The starting design is a nanobody of 117 residues, modelled against a reverse transcriptase-like protein from a Chloroflexota bacterium. Structures and outcomes alike come from computation, not experiment.

Target: MIEITLVFEGGSRGNPGAGFGRYAIIKGNQRTVTHLEFGGTMTTPEAEYDTLITALETLVHQERASETALTIQGSSQLVVNQLKGIWRTREVRLRHRFDRVSDLLGQFRSVRLSRIPRERVTRLLKH

Starting nanobody: QVQLAESGGGLVQPGGSLRLSCSASGGKFSSYDMGWYRQAPGKQRELVASIHRQFSDVTNYADSVKGRFTISRDNVEKRVYLEMNNLKPEDTAVYYCNARREILDYWGQGTQVTVSS

Co-folded model of the target and the binder:
Amino acid sequence: MIEITLVFEGGSRGNPGAGFGRYAIIKGNQRTVTHLEFGGTMTTPEAEYDTLITALETLVHQERASETALTIQGSSQLVVNQLKGIWRTREVRLRHRFDRVSDLLGQFRSVRLSRIPRERVTRLLKH
Amino acid sequence: QVQLAESGGGLVQPGGSLRLSCSASGGKFSSYDMGWYRQAPGKQRELVASIHRQFSDVTNYADSVKGRFTISRDNVEKRVYLEMNNLKPEDTAVYYCNARREILDYWGQGTQVTVSS
Repeated sequence: MIEITLVFEGGSRGNPGAGFGRYAIIKGNQRTVTHLEFGGTMTTPEAEYDTLITALETLVHQERASETALTIQGSSQLVVNQLKGIWRTREVRLRHRFDRVSDLLGQFRSVRLSRIPRERVTRLLKH
Repeated sequence: QVQLAESGGGLVQPGGSLRLSCSASGGKFSSYDMGWYRQAPGKQRELVASIHRQFSDVTNYADSVKGRFTISRDNVEKRVYLEMNNLKPEDTAVYYCNARREILDYWGQGTQVTVSS
């Protein structure tokens, strides 16, 4: 059983504005942080979702997802609550992203999702 | 359409443990919230535990089983488990596996759990 922790955050400059994101892949004692710059104009939730999607696609491609227990951590109330089904995802742009995340998550053996304080996300995503 | 099959029921002494298993076929397993319900003779079917379709740590438990029972899922094997510890005579019932997506509910045929001296 492979155990991986994924920490992610995203944002936009202006909301809407230029989107960006960061994510960390933590496996045992190893931690790698990836920085992303998205083109175009996007909202903060869109950037948060796109960061998560990019990280999940990387994990599915590079790891044996069916043998992986994945823990996802982030500070986004909207993304976490939508993925958990606490809040509905009604916006078409977010629904498309929600559906993509759901498809990717189904490829892992098990997935845990927790919301952690933004300060902790920032600390985990520092190099 | 989802078909559900429970196993692992049986007779056990008070304080004992059992592990129920539910296999799912048909449909997309990761699309369903999964749950265990139970029904004792003369009583209404009640929720025992449920687990989110995607996130294994998003769970609900009946107050009467908290700390004793654990629900889990395996998305690769398409199975849901109920680990039952410190069993009591009050836990005696037929246990049913449930798969839920929006308004759709699917049920297994049930497995008997009997806790008796």

Residues are numbered sequentially along each chain, not by an antibody scheme. The nanobody's CDR2 loop lies against a target strand and the neighbouring helices. In this loop, Phe55 rests on target Leu83, Lys84, Leu105, Val111 and Leu113, while Ser56 and Asp57 hydrogen-bond to the strand's backbone. Binder His52 and Val58 meet target Lys84, and binder Gln54 lies against target Leu105.

Outside CDR2, Lys28 of CDR1 forms a salt bridge with target Asp103, and framework residues Asp74, Asn75 and Val76 gather around Arg109 in a target loop. Each design below is made from the running best, initially this starting nanobody, and compared with it.

## Design 1: Asp57Phe

Upon Asp57Phe substitution, the complex is predicted to form less readily. The CDR2 aspartate lies against target Arg112 and hydrogen-bonds to the backbone of target Leu113, whereas the variant cannot be placed reliably. A phenyl ring offers no equivalent hydrogen bond and may be too bulky beside the strand.

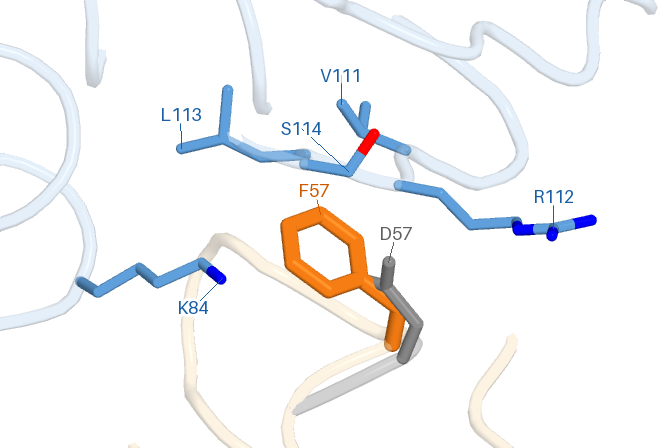
Asp57Phe overlaid on the earlier pose near target Arg112 and Leu113, with the old side chain gray, the new one orange and target residues blue. Dashes in these pictures mark polar contacts in a single prediction; the discussion ignores those that don't recur across predictions.

## Design 2: Asp57Asn

Comparing Asp57Asn with the running best, a large advantage in predicted binding goes to the variant. Asparagine keeps both the packing against target Arg112 and the hydrogen bond to the target Leu113 backbone, so the contacts do not explain the gain. Possibly the neutral amide, which can donate as well as accept hydrogen bonds, suits the strand edge better. Asp57Asn is carried forward.

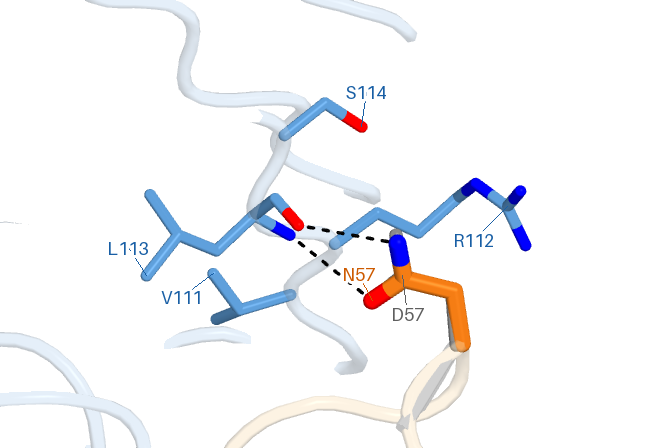
Asp57Asn beside target Val111, Arg112, Leu113 and Ser114.

## Design 3: Arg53Tyr

Relative to the running best, Arg53Tyr makes the predicted interaction weaker. The CDR2 arginine only grazes target Leu83 and Phe98, and tyrosine is just as loosely engaged with target Phe98 and Ser102. Such faint contacts leave the loss unexplained, though arginine's reach or charge may matter.

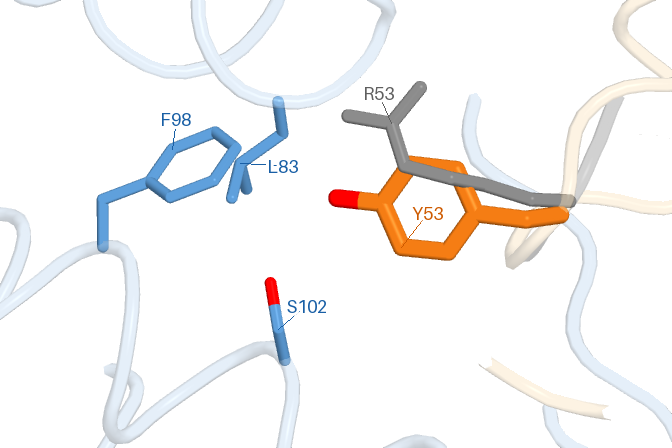
Arg53Tyr with target Leu83, Phe98 and Ser102.

## Design 4: Ser56Asp

With Ser56Asp, the modelled complex forms about as readily. Serine hydrogen-bonds to the backbone of target Val111 through both its main chain and its hydroxyl, while aspartate keeps only the main-chain bond. The hydroxyl thus appears dispensable, but the running best retains serine.

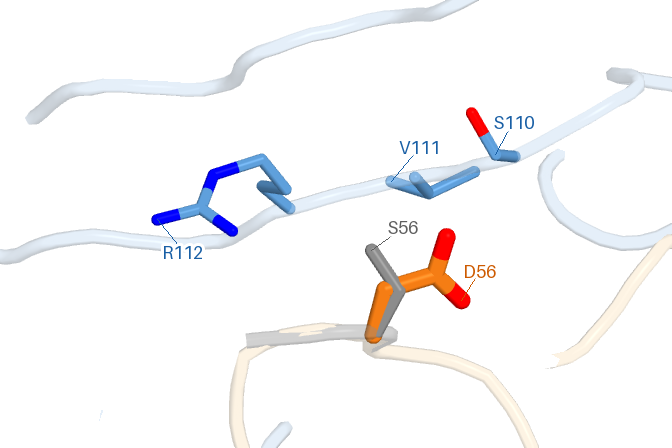
Ser56Asp beside target Ser110, Val111 and Arg112.

## Design 5: Arg53Gly

Between Arg53Gly and the running best, predicted binding strongly favors the running best. Arginine's light contact with target Leu83 and Phe98 gives way to an uncertain binding arrangement. Glycine may loosen CDR2, and since tyrosine also falls short, arginine probably contributes more than its contacts show.

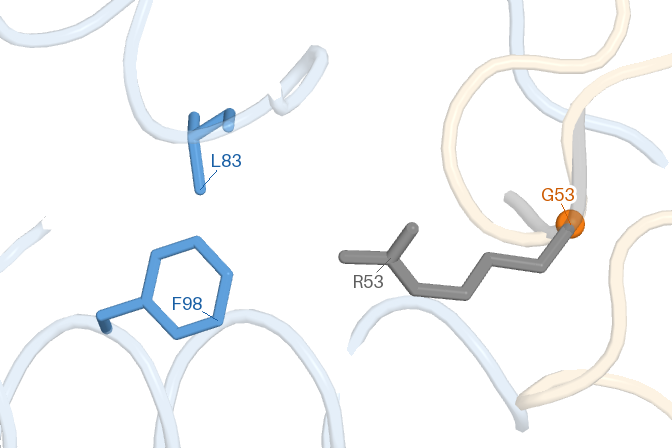
Arg53Gly overlaid on the earlier pose, with target Leu83 and Phe98.

## Design 6: Lys28Tyr

Lys28Tyr is expected to make the interaction much weaker than that of the running best. The CDR1 lysine pairs with Asp103 on a target helix, and the variant finds no dependable placement. Tyrosine removes the complementary charge and introduces a rigid ring, and either change could be responsible.

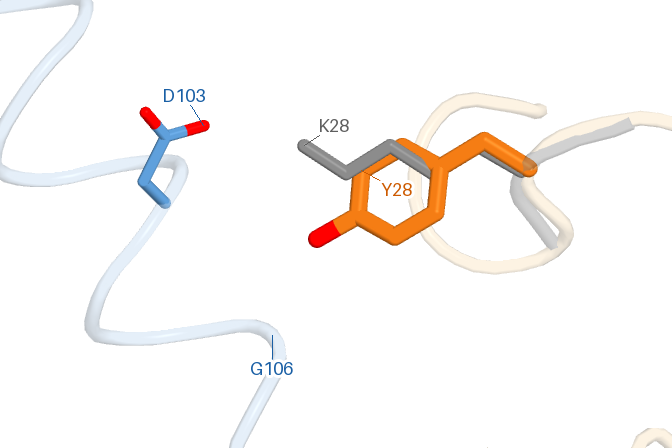
Lys28Tyr overlaid on the earlier pose, with target Asp103 and Gly106.

## Design 7: Ser56Trp

After Ser56Trp substitution, the complex is predicted to form far less readily. Tryptophan keeps the main-chain bond to target Val111 and gains packing against target Ser110, but the hydroxyl bond disappears, as does the backbone bond between binder Asn75 and target Arg109. The large indole probably nudges the neighbouring framework out of position.

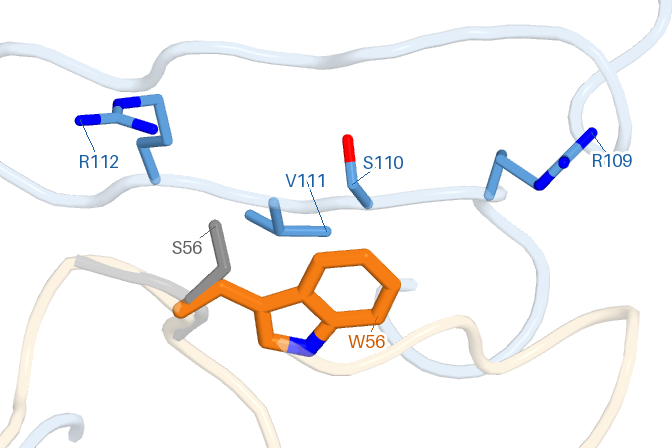
Ser56Trp with target Arg109, Ser110, Val111 and Arg112.

## Design 8: Ser56Gly

Ser56Gly and the running best roughly tie in predicted binding. Like aspartate, glycine gives up the hydroxyl bond but preserves the main-chain bond to target Val111. Because glycine has no side chain, this suggests that position 56 works chiefly through its backbone.

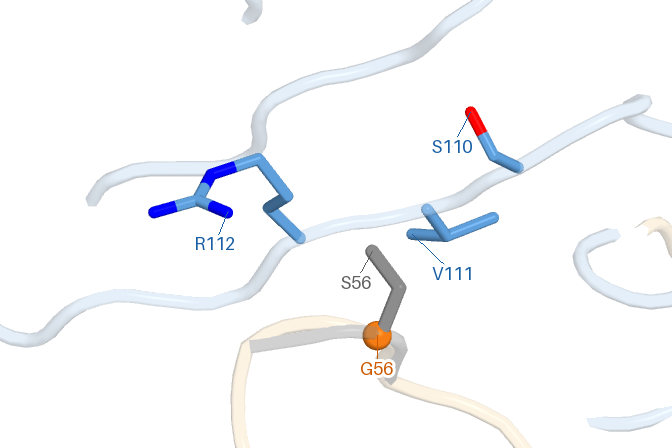
Ser56Gly beside target Ser110, Val111 and Arg112.

## Design 9: Ser56Arg

Compared with the running best, Ser56Arg makes the modelled interaction much weaker. Arginine keeps the main-chain bond to target Val111 and trades serine's hydroxyl bond for one to target Ser110. It also packs against target Ser110 and Arg112, bringing like charges together. Binder Asn75 again loses its backbone bond to target Arg109, so crowding is a likely cause, perhaps compounded by repulsion.

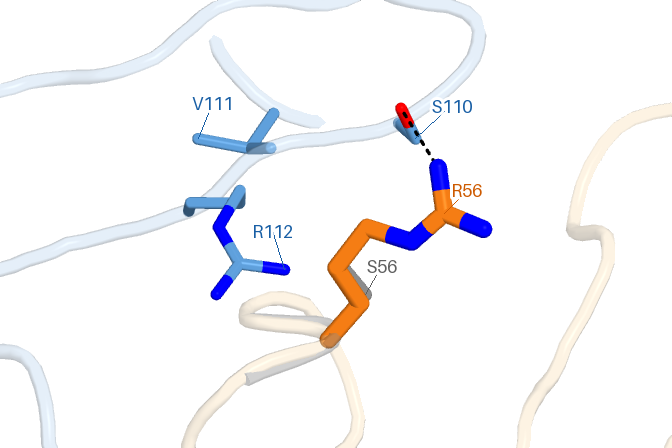
Ser56Arg with target Ser110, Val111 and Arg112.

## Design 10: Ser30Tyr

Upon Ser30Tyr substitution, the complex is expected to form about as readily. This CDR1 serine only brushes target Gly106, whereas tyrosine settles against it, as a flat ring can where a helix presents no side chain. However, the salt bridge from binder Lys28 to target Asp103 is lost. Gain and loss may cancel, or both may be small. Serine stays.

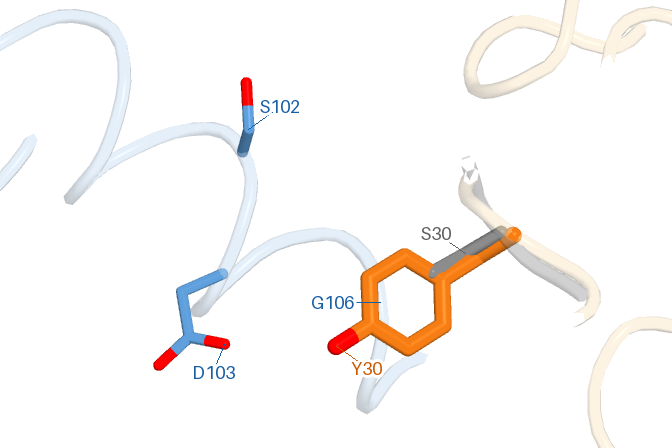
Ser30Tyr with target Ser102, Asp103 and Gly106.

## Design 11: Ser56Tyr

When Ser56Tyr is set against the running best, the predicted binding advantage lies with the running best. Tyrosine loses serine's side-chain bond, keeps the main-chain bond to target Val111 and leans on target Ser110. Bulk again seems unwelcome, although the penalty is milder than with tryptophan or arginine, perhaps because binder Asn75 keeps its bond to target Arg109.

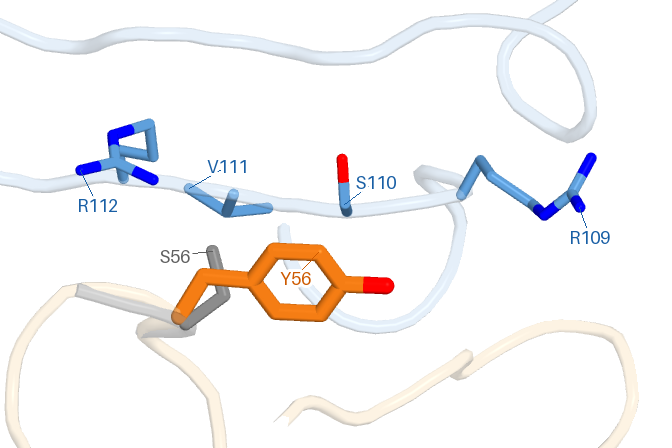
Ser56Tyr with target Arg109, Ser110, Val111 and Arg112.

## Design 12: Asn57Gln

Relative to the running best, Asn57Gln makes the predicted interaction far weaker. Asparagine rests on target Arg112 and bonds to the target Leu113 backbone, but with glutamine the nanobody's position becomes uncertain. The side chains differ by a single methylene, which suggests that the amide must sit at just the right distance from the main chain.

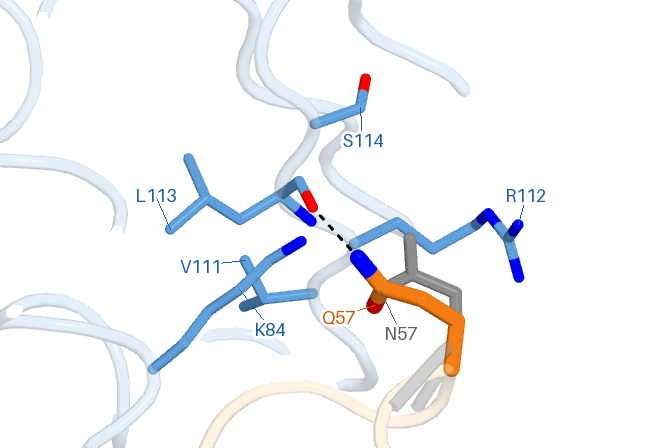
Asn57Gln with target Lys84, Arg112, Leu113 and Ser114.

## Design 13: Ser56Pro

With Ser56Pro, the modelled complex forms much less readily. No trustworthy structure emerges to replace serine's hydrogen bonding with target Val111. Proline lacks a backbone NH and restricts main-chain geometry, so it probably disrupts the pairing that even glycine preserves.

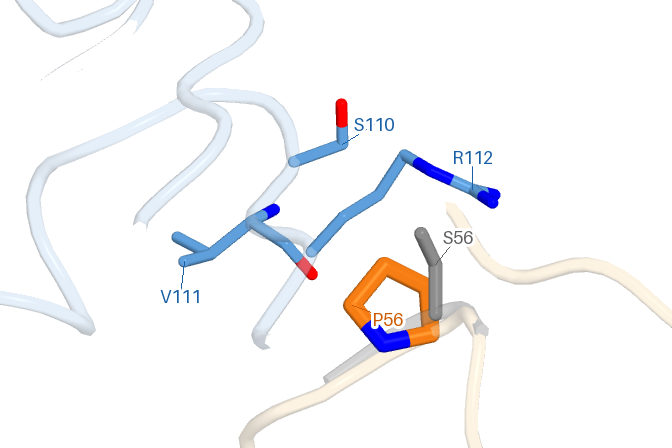
Ser56Pro overlaid on the earlier pose, beside target Ser110, Val111 and Arg112.

## Design 14: Phe55Tyr

Against Phe55Tyr, the running best holds a large advantage in predicted binding. The CDR2 phenylalanine nestles among target Leu83, Leu105, Val111, Leu113 and Lys84, while the variant cannot be positioned with confidence. In this largely nonpolar pocket, the added hydroxyl probably finds neither room nor a partner to compensate for the water it sheds.

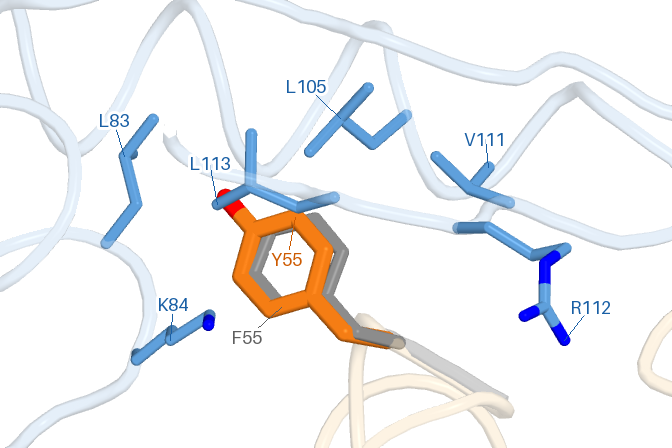
Phe55Tyr overlaid on the earlier pose, among target Leu83, Lys84, Leu105, Val111 and Leu113.

## Design 15: Val58Phe

Val58Phe makes the interaction much stronger than that of the running best, according to the prediction. The CDR2 valine reaches only target Lys84, whereas phenylalanine also covers target Leu113. Although binder Phe55 loses its packing on target Lys84, the new ring plausibly buries more nonpolar surface across the leucine and the lysine's hydrocarbon stem. Val58Phe joins Asp57Asn in the running best.

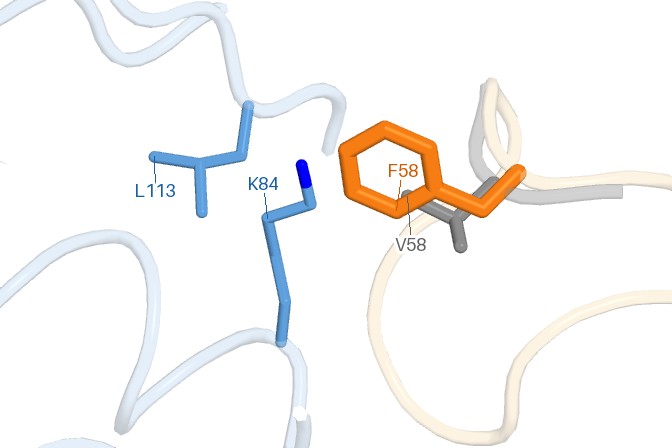
Val58Phe with target Lys84 and Leu113.

## Design 16: Arg101Glu

Following Arg101Glu substitution, the complex is predicted to form about as readily. Neither side chain at this CDR3 position makes a persistent contact with the target, which likely explains why reversing the charge matters so little. Arginine is retained.

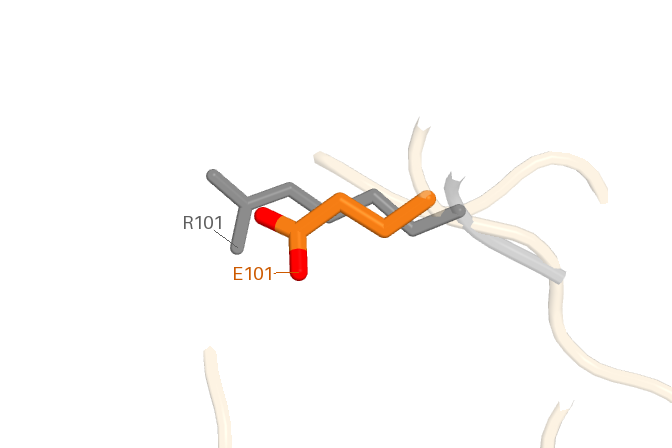
Arg101Glu, with no target residue near enough to be drawn.

## Design 17: Asn57Val

Between Asn57Val and the running best, the running best is far ahead in predicted binding. The variant has no well-defined placement, and valine's branched, nonpolar side chain cannot reproduce asparagine's bond to the target Leu113 backbone. Taken with phenylalanine and glutamine, this suggests that the position needs both polarity and short reach.

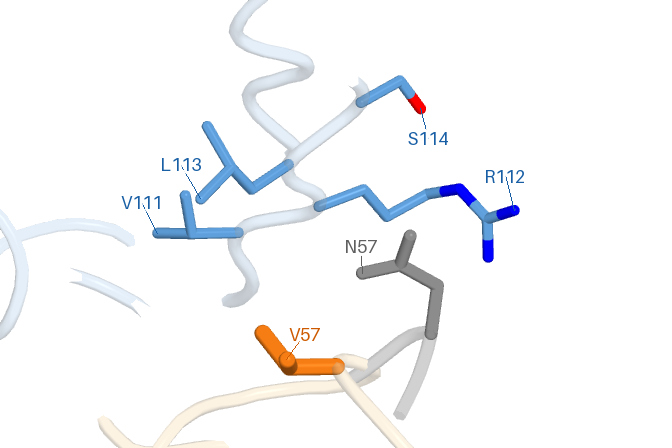
Asn57Val overlaid on the earlier pose, beside target Val111, Arg112, Leu113 and Ser114.

## Design 18: Gln54Leu

Relative to the running best, Gln54Leu makes the predicted interaction stronger. In the running best, this CDR2 glutamine only skims target Ser102, Leu105, Gly106 and Val111. Leucine packs against target Ser102 and Leu105, and binder Arg53 gains a hydrogen bond to target Ser102. A compact hydrocarbon probably fits this helix face better, and the new bond may also contribute. Gln54Leu is carried forward.

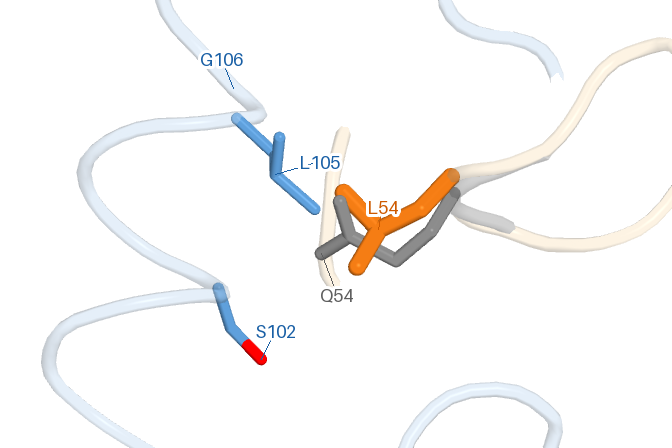
Gln54Leu with target Ser102, Leu105 and Gly106.

The best design overall is Gln54Leu/Asp57Asn/Val58Phe. It has a confidently modelled interface and is predicted to bind far better than the starting nanobody.

Final nanobody: QVQLAESGGGLVQPGGSLRLSCSASGGKFSSYDMGWYRQAPGKQRELVASIHRLFSNFTNYADSVKGRFTISRDNVEKRVYLEMNNLKPEDTAVYYCNARREILDYWGQGTQVTVSS

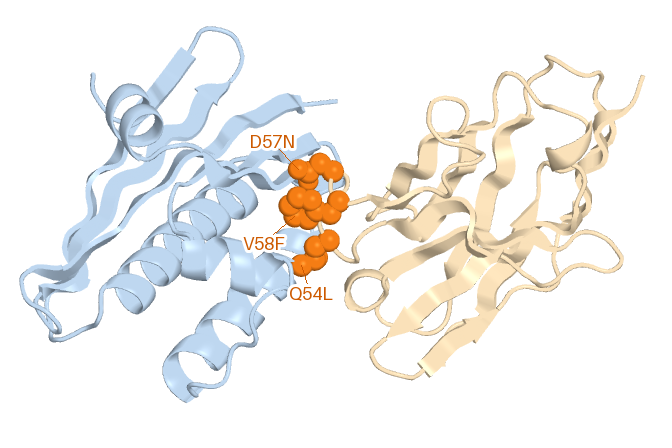
The whole final complex, with the target pale blue, the binder pale orange and the side chains that differ from the start as orange spheres.

## What the target wants from a binder

The predictions favor an interface carried by CDR2 that combines nonpolar packing with hydrogen bonds to the target strand. Binder Phe55 fills the pocket lined by target Leu83, Leu105, Val111 and Leu113. On either side, binder Leu54 covers target Ser102 and Leu105, and binder Phe58 covers target Lys84 and Leu113. Along the strand, binder position 56 needs a small residue whose backbone can pair with target Val111, and position 57 does best with asparagine's short, neutral amide.

Around this core, the predictions favor keeping binder Arg53 and Lys28, which meet target Ser102 and Asp103. Binder His52 bonds to the backbone of target Lys84, and binder Asp74, Asn75 and Val76 hold target Arg109, although these binder positions remain untested.

The binder changes to avoid are tyrosine at 28, 53 or 55, glycine at 53, proline or bulky side chains at 56, and longer or nonpolar side chains at 57. Extra contacts alone are not enough, particularly when they come at the cost of an existing backbone hydrogen bond.